# Antibody contacts on SAV0927

The target is a SAV0927 family protein from Priestia, possibly a single domain of it: MLQEKETPIVYYYCIATDDCRYDFSIIYSNMFCGKAMVIFIQTGNMALLCSDDMEDEELQIEKLGIKIVDIIQCKTFLQLVLQQI

The starting antibody Fv, numbered sequentially along each chain, is: VH: QVQLLESGGKLVKPGGSLRLSCAASGFTFSEYQMIWIRQAPGKGLEWISYISRHTDRKIYADSLMGRFTISRDNAKNSLYLQMNSLRTEDTAVYYCARLPNYPYEGGEITASEQHWGQGTLVTVSS VL: DIVMTQSPLSLPVTPGEPASISCRSSQSLNKGTGVTFLEWYLQKPGQSPQLLIYLASNRASGVPDRFSGSGSGTDFTLKISRVEAEDAGVYYCMQRYKRPWTFGGGTKVEIK

Modelled complex:
Amino acid sequence: MLQEKETPIVYYYCIATDDCRYDFSIIYSNMFCGKAMVIFIQTGNMALLCSDDMEDEELQIEKLGIKIVDIIQCKTFLQLVLQQI
Amino acid sequence: QVQLLESGGKLVKPGGSLRLSCAASGFTFSEYQMIWIRQAPGKGLEWISYISRHTDRKIYADSLMGRFTISRDNAKNSLYLQMNSLRTEDTAVYYCARLPNYPYEGGEITASEQHWGQGTLVTVSS
Amino acid sequence: DIVMTQSPLSLPVTPGEPASISCRSSQSLNKGTGVTFLEWYLQKPGQSPQLLIYLASNRASGVPDRFSGSGSGTDFTLKISRVEAEDAGVYYCMQRYKRPWTFGGGTKVEIK
């Protein structure tokens, strides 16, 4: 098979902190080898993340461009969402 | 309305093989991760295996030594556990489970419903 | 794997009196996040386990307020303020911080 077409499940999440609003798209695909693509809509940045490796994925999380004051809250939110996969 | 029903538990000789099934209903099975947990008679709960919903990621307890294989068939709403090279220490009630999710809503984290099956007994004995 | 250690193994309690169950993890269940990934379950005789507490301190739906959970890091406690006859069974802590998710050895609560 030279190509595979998917109809992936896309989840949209919004979380508001004291400082700003974060809109995330989360995309599951067989092409992501056990990870989800997380897109921070406001920046257009994306990362491939897995809930078990959140502390090991520090560089991936930094790619999202989350403000320093909101990192813990957003990581908590993302870890909770990603544990469902 | 959510139901999980295990089946396939029976008496098996040491060294034998057995396949357990878990039939799911009342929810969209393909959207949930699933696990197997066992409980030896008079003993505590032991998580043994996990399977993801979308990634076919499979994780096993080290105590299984590679003898068990978890699988799912989303078209049939079914979860499976293939057990090979069975030992007397594998004697247990085997549960399938859907554990709670933790949605973030309104600045608070809540828990969705959890569901366990009623279990199926596997006995490994001569 | 994260090892979960419970104490005591058996806890006889007079009805109406408090009970306290301890659970300790081999590593922190809260690192880099704002939540602690610990659950408490009750298995009544002849039944499947039922969730009591999630994220260390939150009561699951339908759980009486006599049940409370506390702790963070590696040390956790489940308290029952006034034990009732229906509370008999085996209590388990479970970590959901990292797969494989693991249970404590259980604490059998007996009503005297």

All structures here, and all verdicts on whether binding rises, falls or holds, are computed rather than measured.

## CDR-L1 and the heavy-chain loops

If I had to sum up the prediction for heavy-chain N101Q with light-chain G32W in a word, it would be neutral. The tryptophan lies against target M54, E55 and K75, where glycine made little contact. But the glutamine loosens its hold on target Q84, and hydrogen bonds to target Q73 and T76 disappear. Gains and losses may simply cancel, and the parent sequence stays.

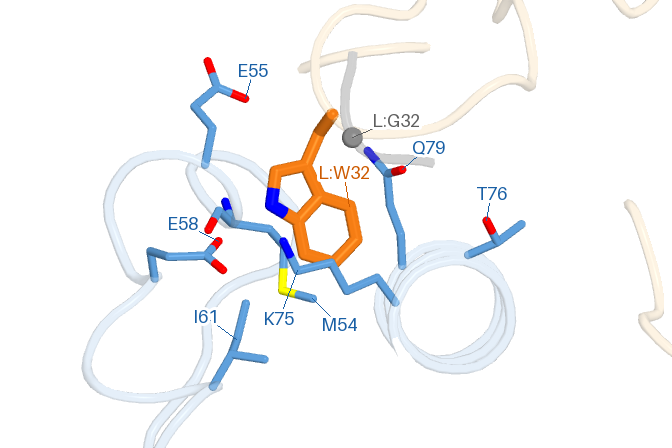
Light-chain G32W near target M54, E55 and K75, with the old side chain gray, the new one orange and target residues blue. Here and below, any dashes link polar atoms that lie close in one sampled model; the text goes by what most predictions agree on, which may be fewer bonds.

Relative to the parent sequence, heavy-chain R53L with light-chain G32L/R96P is predicted to bind worse. The model cannot place this variant reliably, so there are no new contacts to read. Light-chain R96 had a backbone hydrogen bond to target Q83, which proline could disturb by constraining the loop, but that is conjecture.

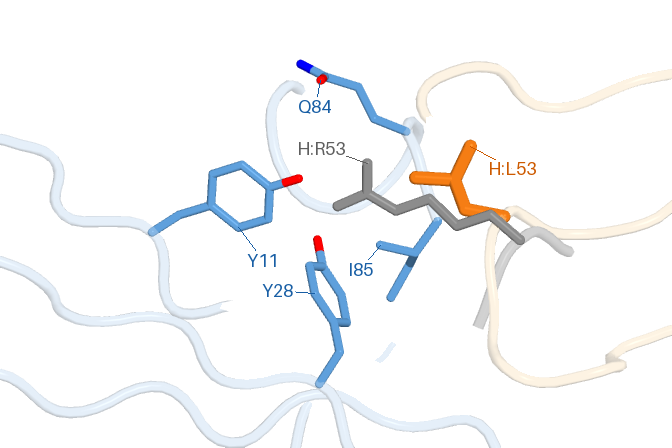
Heavy-chain R53L laid onto the earlier pose, near target Y11, Y28, Q84 and I85.

If the binder is given heavy-chain E31N/Q33Y, it is expected to bind no differently. Neither residue at heavy-chain 31 holds the target steadily. The tyrosine still rests on target Q84 but gives up the glutamine's hydrogen bond to the target Q83 backbone, and light-chain bonds to target E55 also go. These contacts seem individually dispensable at this stage. The mutations are not kept.

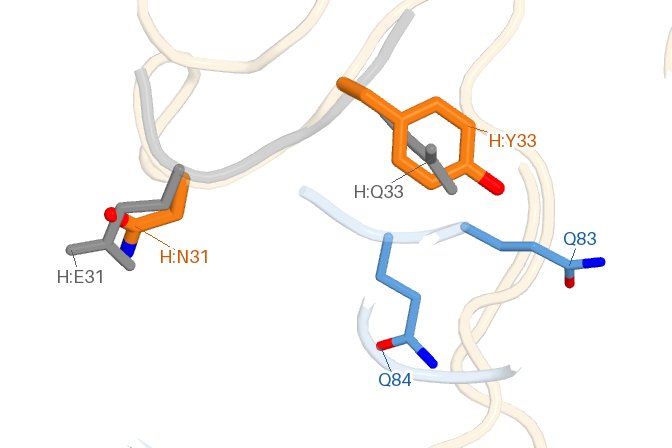
Heavy-chain E31N/Q33Y near target Q83 and Q84, with the old binder laid onto the new pose.

For heavy-chain T55I with light-chain G34L/K98R, the prediction in a word is better, and by a wide margin. Heavy-chain I55, in CDR-H2, packs against target Y28 and I85, where threonine had no stable contact. Light-chain L34, in CDR-L1, keeps the backbone hydrogen bond to target T76 and adds packing along the helix at I72, Q73 and T76. Light-chain R98, in CDR-L3, preserves the salt bridge to target E55 and also hydrogen-bonds to the target D52 backbone.

Burying more nonpolar surface while keeping the polar anchors is a plausible explanation, though I cannot divide the credit. This becomes the parent sequence.

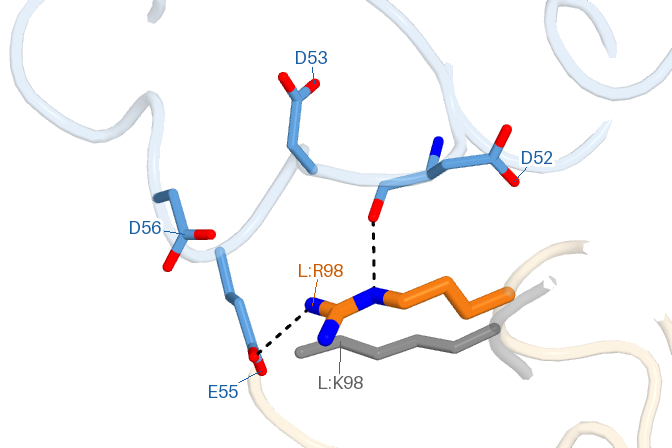
Light-chain K98R beside target D52, D53, E55 and D56.

Against that new parent, heavy-chain S52K with light-chain G32A/L34V is predicted to bind worse. The lysine finds hydrogen bonds to target S51 and the L82 backbone, and the alanine meets target E55 and E58, but the whole pose shifts. The shorter valine only grazes the helix that leucine covered, and the backbone bond to target T76 is lost. The new contacts apparently do not repay the old ones, so the parent stays.

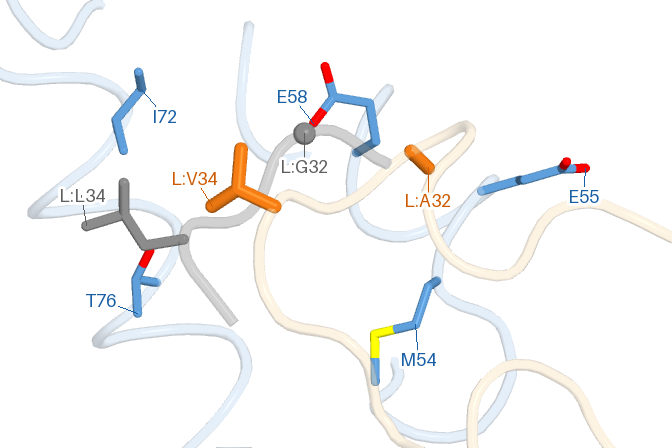
Light-chain G32A/L34V near target E55, E58, I72 and T76, with the old binder laid onto the new pose.

Give the binder heavy-chain Q33E with light-chain G32T, and it is predicted to bind less well. The threonine gains a hydrogen bond to target K75, and the glutamate sits on target Q84 as glutamine did. Elsewhere, heavy-chain R57 loses its salt bridge to target D52, and contacts with target Q73 fall away. The cost may be indirect, and neither mutation is kept.

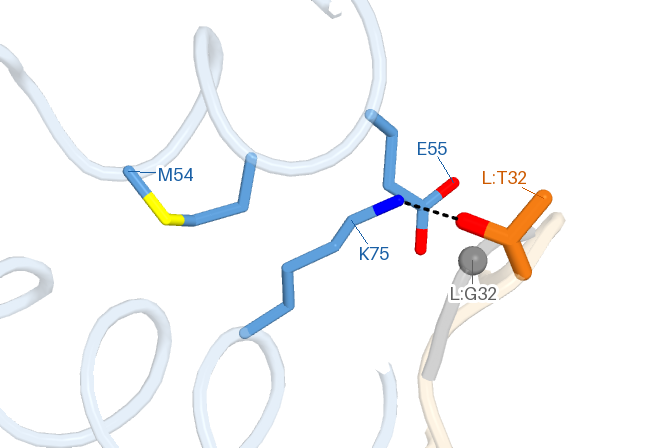
Light-chain G32T near target M54, E55 and K75.

## The acidic patch, the strands and the helix

Summed up briefly, the prediction for light-chain T33N/R98P is much worse. The asparagine contacts target Q79 instead of T76. Proline hardly reaches target D52 and can supply neither the arginine's hydrogen bond there nor its salt bridge to target E55. Removing a positive charge from this acidic patch, while stiffening CDR-L3, is my leading suspect, although the pair cannot be separated. Both are dropped.

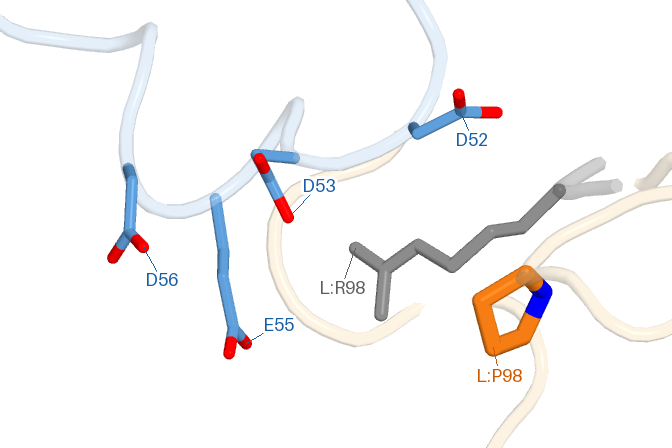
Light-chain R98P beside target D52, D53, E55 and D56.

Relative to the parent sequence, heavy-chain I55R/Y102S is expected to bind worse. Arginine abandons the isoleucine's packing on target Y28 and I85, and neighbouring heavy-chain H54 loses target Y11. In CDR-H3, serine no longer covers target L80 as tyrosine did. Each mutation puts a polar group opposite a nonpolar surface, so either could be responsible. The parent is unchanged.

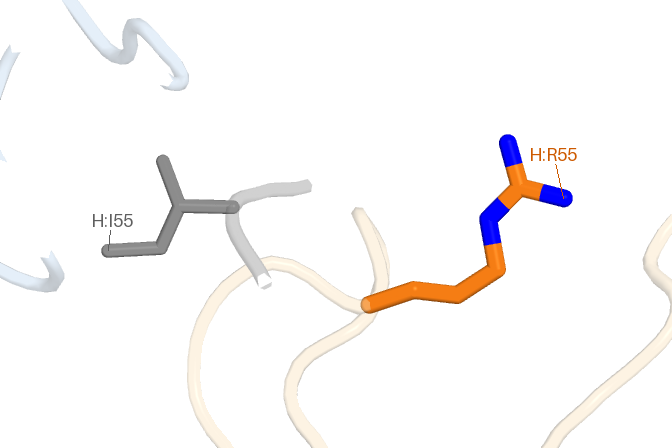
Heavy-chain I55R, with the old binder laid onto the new pose and no target residue close enough to draw.

If the binder is given heavy-chain R53S with light-chain T33P, it is predicted to bind far worse. In the parent, the arginine lies against target Y11 and the threonine against target T76. The variant has no trustworthy pose, so contacts cannot explain the result. Losing the long side chain or restricting the CDR-L1 backbone could each matter, and neither change goes forward.

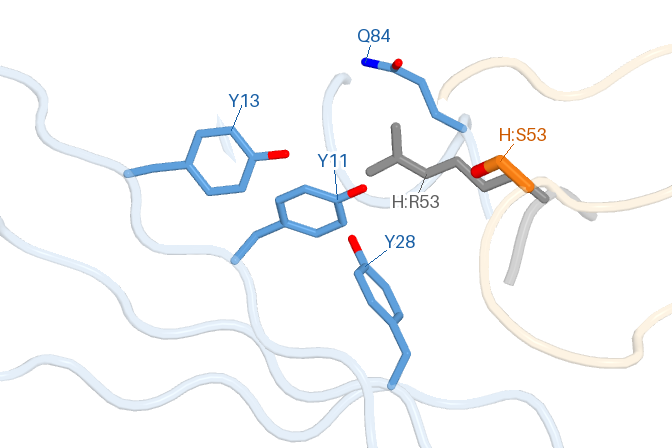
Heavy-chain R53S with target Y11, Y13, Y28 and Q84.

For heavy-chain I109W with light-chain F37Q, the one-word prediction is worse. The tryptophan extends the isoleucine's contact with target L80 to T76 and F77. The glutamine still touches target L80, but replaces the ring's packing on target Q79 and Q83 with hydrogen bonds. Exposed hydrogen bonds compete with water and may be a poor trade for an aromatic face, or the tryptophan may be too bulky. The parent stays.

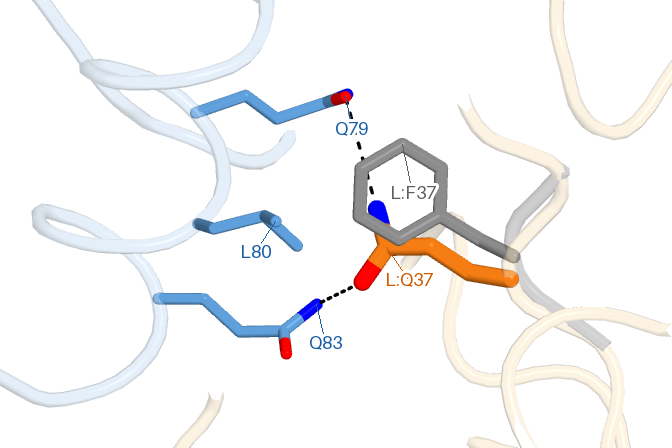
Light-chain F37Q against target Q79, L80 and Q83.

## Around target I85

Compared with the parent sequence, heavy-chain Y50F/S52A is predicted to bind better. Each mutation removes a hydroxyl from CDR-H2 beside target I85. Phenylalanine keeps the packing on I85 without the tyrosine's hydrogen bond to its backbone, and alanine packs where serine only brushed it. Heavy-chain R57 now bonds to that backbone, while heavy-chain R53 forms a backbone-to-backbone hydrogen bond with target Q84.

I read this as a less polar seat for the isoleucine, with neighbours satisfying its backbone. Both mutations enter the parent sequence.

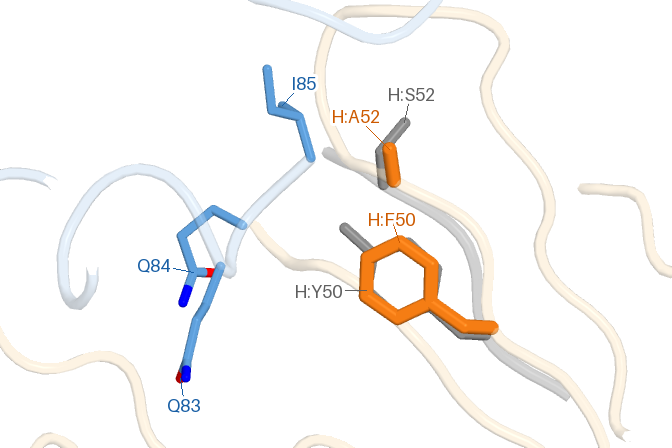
Heavy-chain Y50F/S52A beside target Q83, Q84 and I85.

With heavy-chain H54F and light-chain R99H, the binder is expected to hold the target less well. Phenylalanine covers target I9, Y11 and Y28 as histidine did, minus the hydrogen bond to Y11. Light-chain H99 still contacts target D52, but loses the arginine's salt bridge there and its hydrogen bonds to target S51 and the I85 backbone. Heavy-chain F50 and A52 also come away from I85. The larger chemical loss appears to be at light-chain 99, and the pair is set aside.

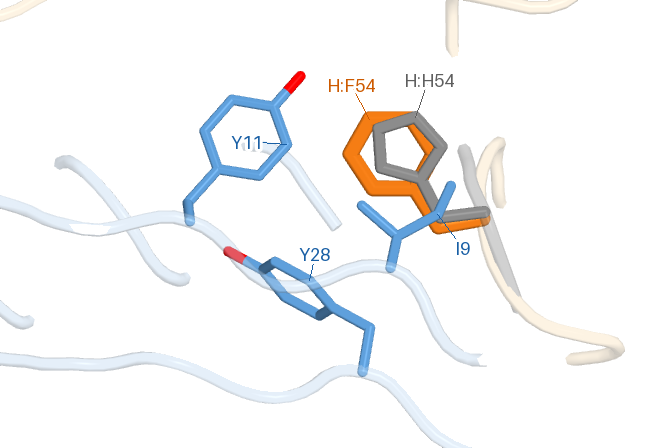
Heavy-chain H54F against target I9, Y11 and Y28.

In a word, heavy-chain F50Y with light-chain R99H is predicted to be worse. The restored tyrosine makes only slight contact with target I85, and the histidine again forfeits the salt bridge to target D52. R99H is common to this step and the previous one, which suggests that a shorter, mostly neutral side chain cannot stand in for arginine, though it is never tested alone. The parent stays.

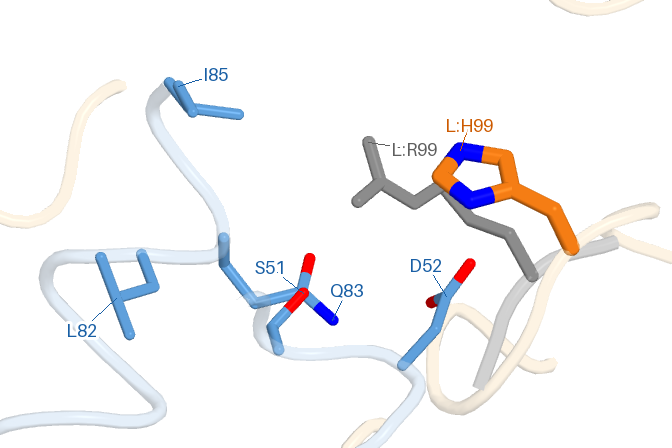
Light-chain R99H near target S51, D52 and I85.

Relative to the parent sequence, heavy-chain H54F/Y102W is expected to bind better. F54 retains the strand contacts at target I9, Y11 and Y28 and now reaches I85 too. Heavy-chain R53 supplies a hydrogen bond to target Y11 in place of the histidine's. W102 offers target L80 a larger ring than tyrosine did.

H54F thus appears in both a loss and a gain, which points further toward light-chain R99H as the earlier problem. It does not establish which ring helps here. Both join the parent sequence.

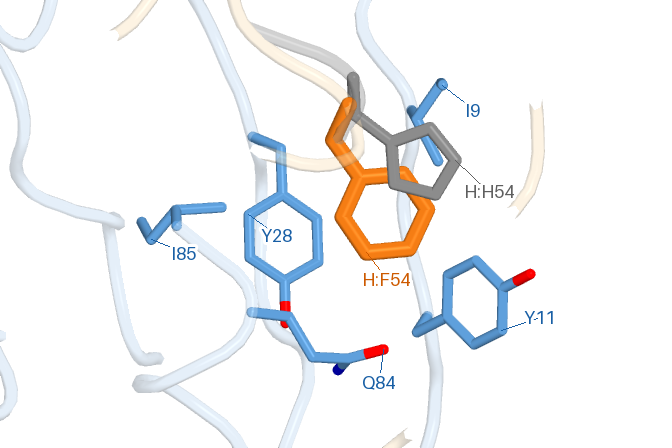
Heavy-chain H54F among target I9, Y11, Y28, Q84 and I85.

If the binder is given heavy-chain A52P with light-chain L34F, it is predicted to bind worse. Locally, little changes: proline still meets target I85, and phenylalanine keeps the leucine's contacts with target I72, Q73 and T76. However, heavy-chain F50, F54 and R57 all lose contact with I85. Proline may distort CDR-H2, although a poorer fit of the light-chain ring is also possible. Neither is kept.

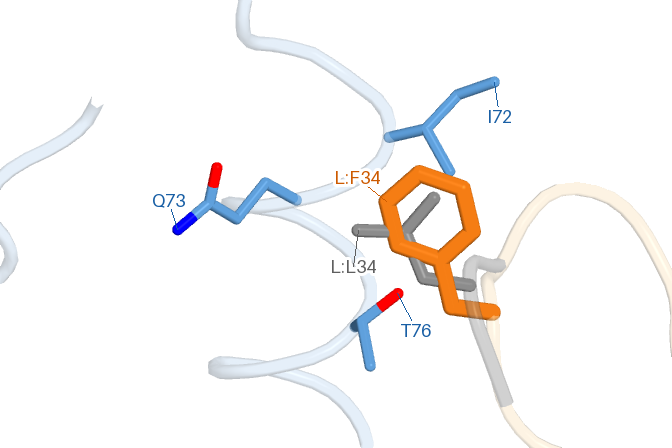
Light-chain L34F against target I72, Q73 and T76.

The short verdict on heavy-chain F50N/P103L with light-chain R99N is a large predicted loss. Heavy-chain N50 leaves target I85, and light-chain N99 keeps none of the arginine's contacts with target S51 and D52. Heavy-chain 103 has no stable target contact either way, though replacing proline could loosen CDR-H3. Losing a nonpolar contact and a salt bridge together plausibly explains the drop, and the parent stands.

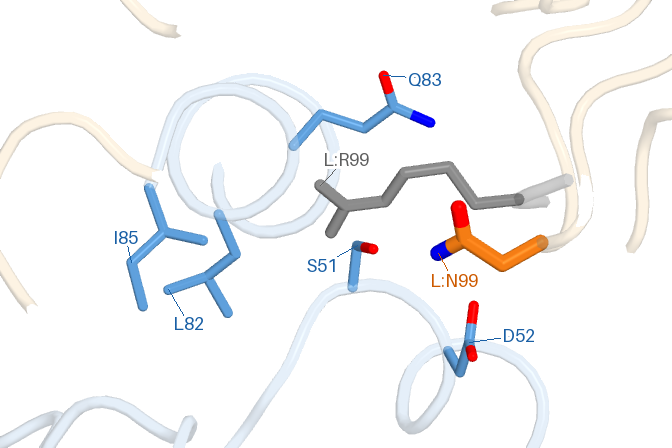
Light-chain R99N near target S51, D52 and I85.

## The whole interface

The best design carries heavy-chain Y50F/S52A/H54F/T55I/Y102W and light-chain G34L/K98R. It has a confidently modelled interface and is predicted to bind far better than the starting Fv.

Its sequence is: VH: QVQLLESGGKLVKPGGSLRLSCAASGFTFSEYQMIWIRQAPGKGLEWISFIARFIDRKIYADSLMGRFTISRDNAKNSLYLQMNSLRTEDTAVYYCARLPNWPYEGGEITASEQHWGQGTLVTVSS VL: DIVMTQSPLSLPVTPGEPASISCRSSQSLNKGTLVTFLEWYLQKPGQSPQLLIYLASNRASGVPDRFSGSGSGTDFTLKISRVEAEDAGVYYCMQRYRRPWTFGGGTKVEIK

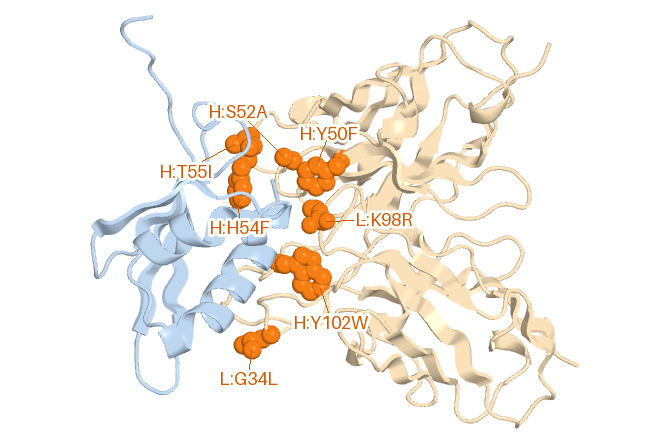
The final complex, with the target pale blue, the binder pale orange and side chains that differ from the start as orange spheres.

Every step changes several residues, so these preferences are inferred from combinations. Around target I85 and the strand residues I9, Y11 and Y28, the predictions favor a nonpolar CDR-H2: phenylalanine at heavy-chain 50 and 54, alanine at 52 and isoleucine at 55. Heavy-chain R53 and R57 provide the accompanying hydrogen bonds to target Y11, Q84 and the I85 backbone.

Along the target helix from I72 to Q83, they favor hydrophobic cover. Light-chain L34 lies over I72, Q73 and T76, and variants with valine or phenylalanine there are predicted to fare worse. Heavy-chain W102 and I109 and light-chain F37 surround target L80. At the target's acidic D52 and E55, the predictions favor long, positive side chains, with arginine at light-chain 98 and 99.

The predictions argue against removing those arginines or heavy-chain R53, putting polar residues on the nonpolar patches, and introducing prolines into the contact loops. Extra contacts at light-chain 32 never come with a predicted gain, so a new contact looks worth having only if the established ones survive.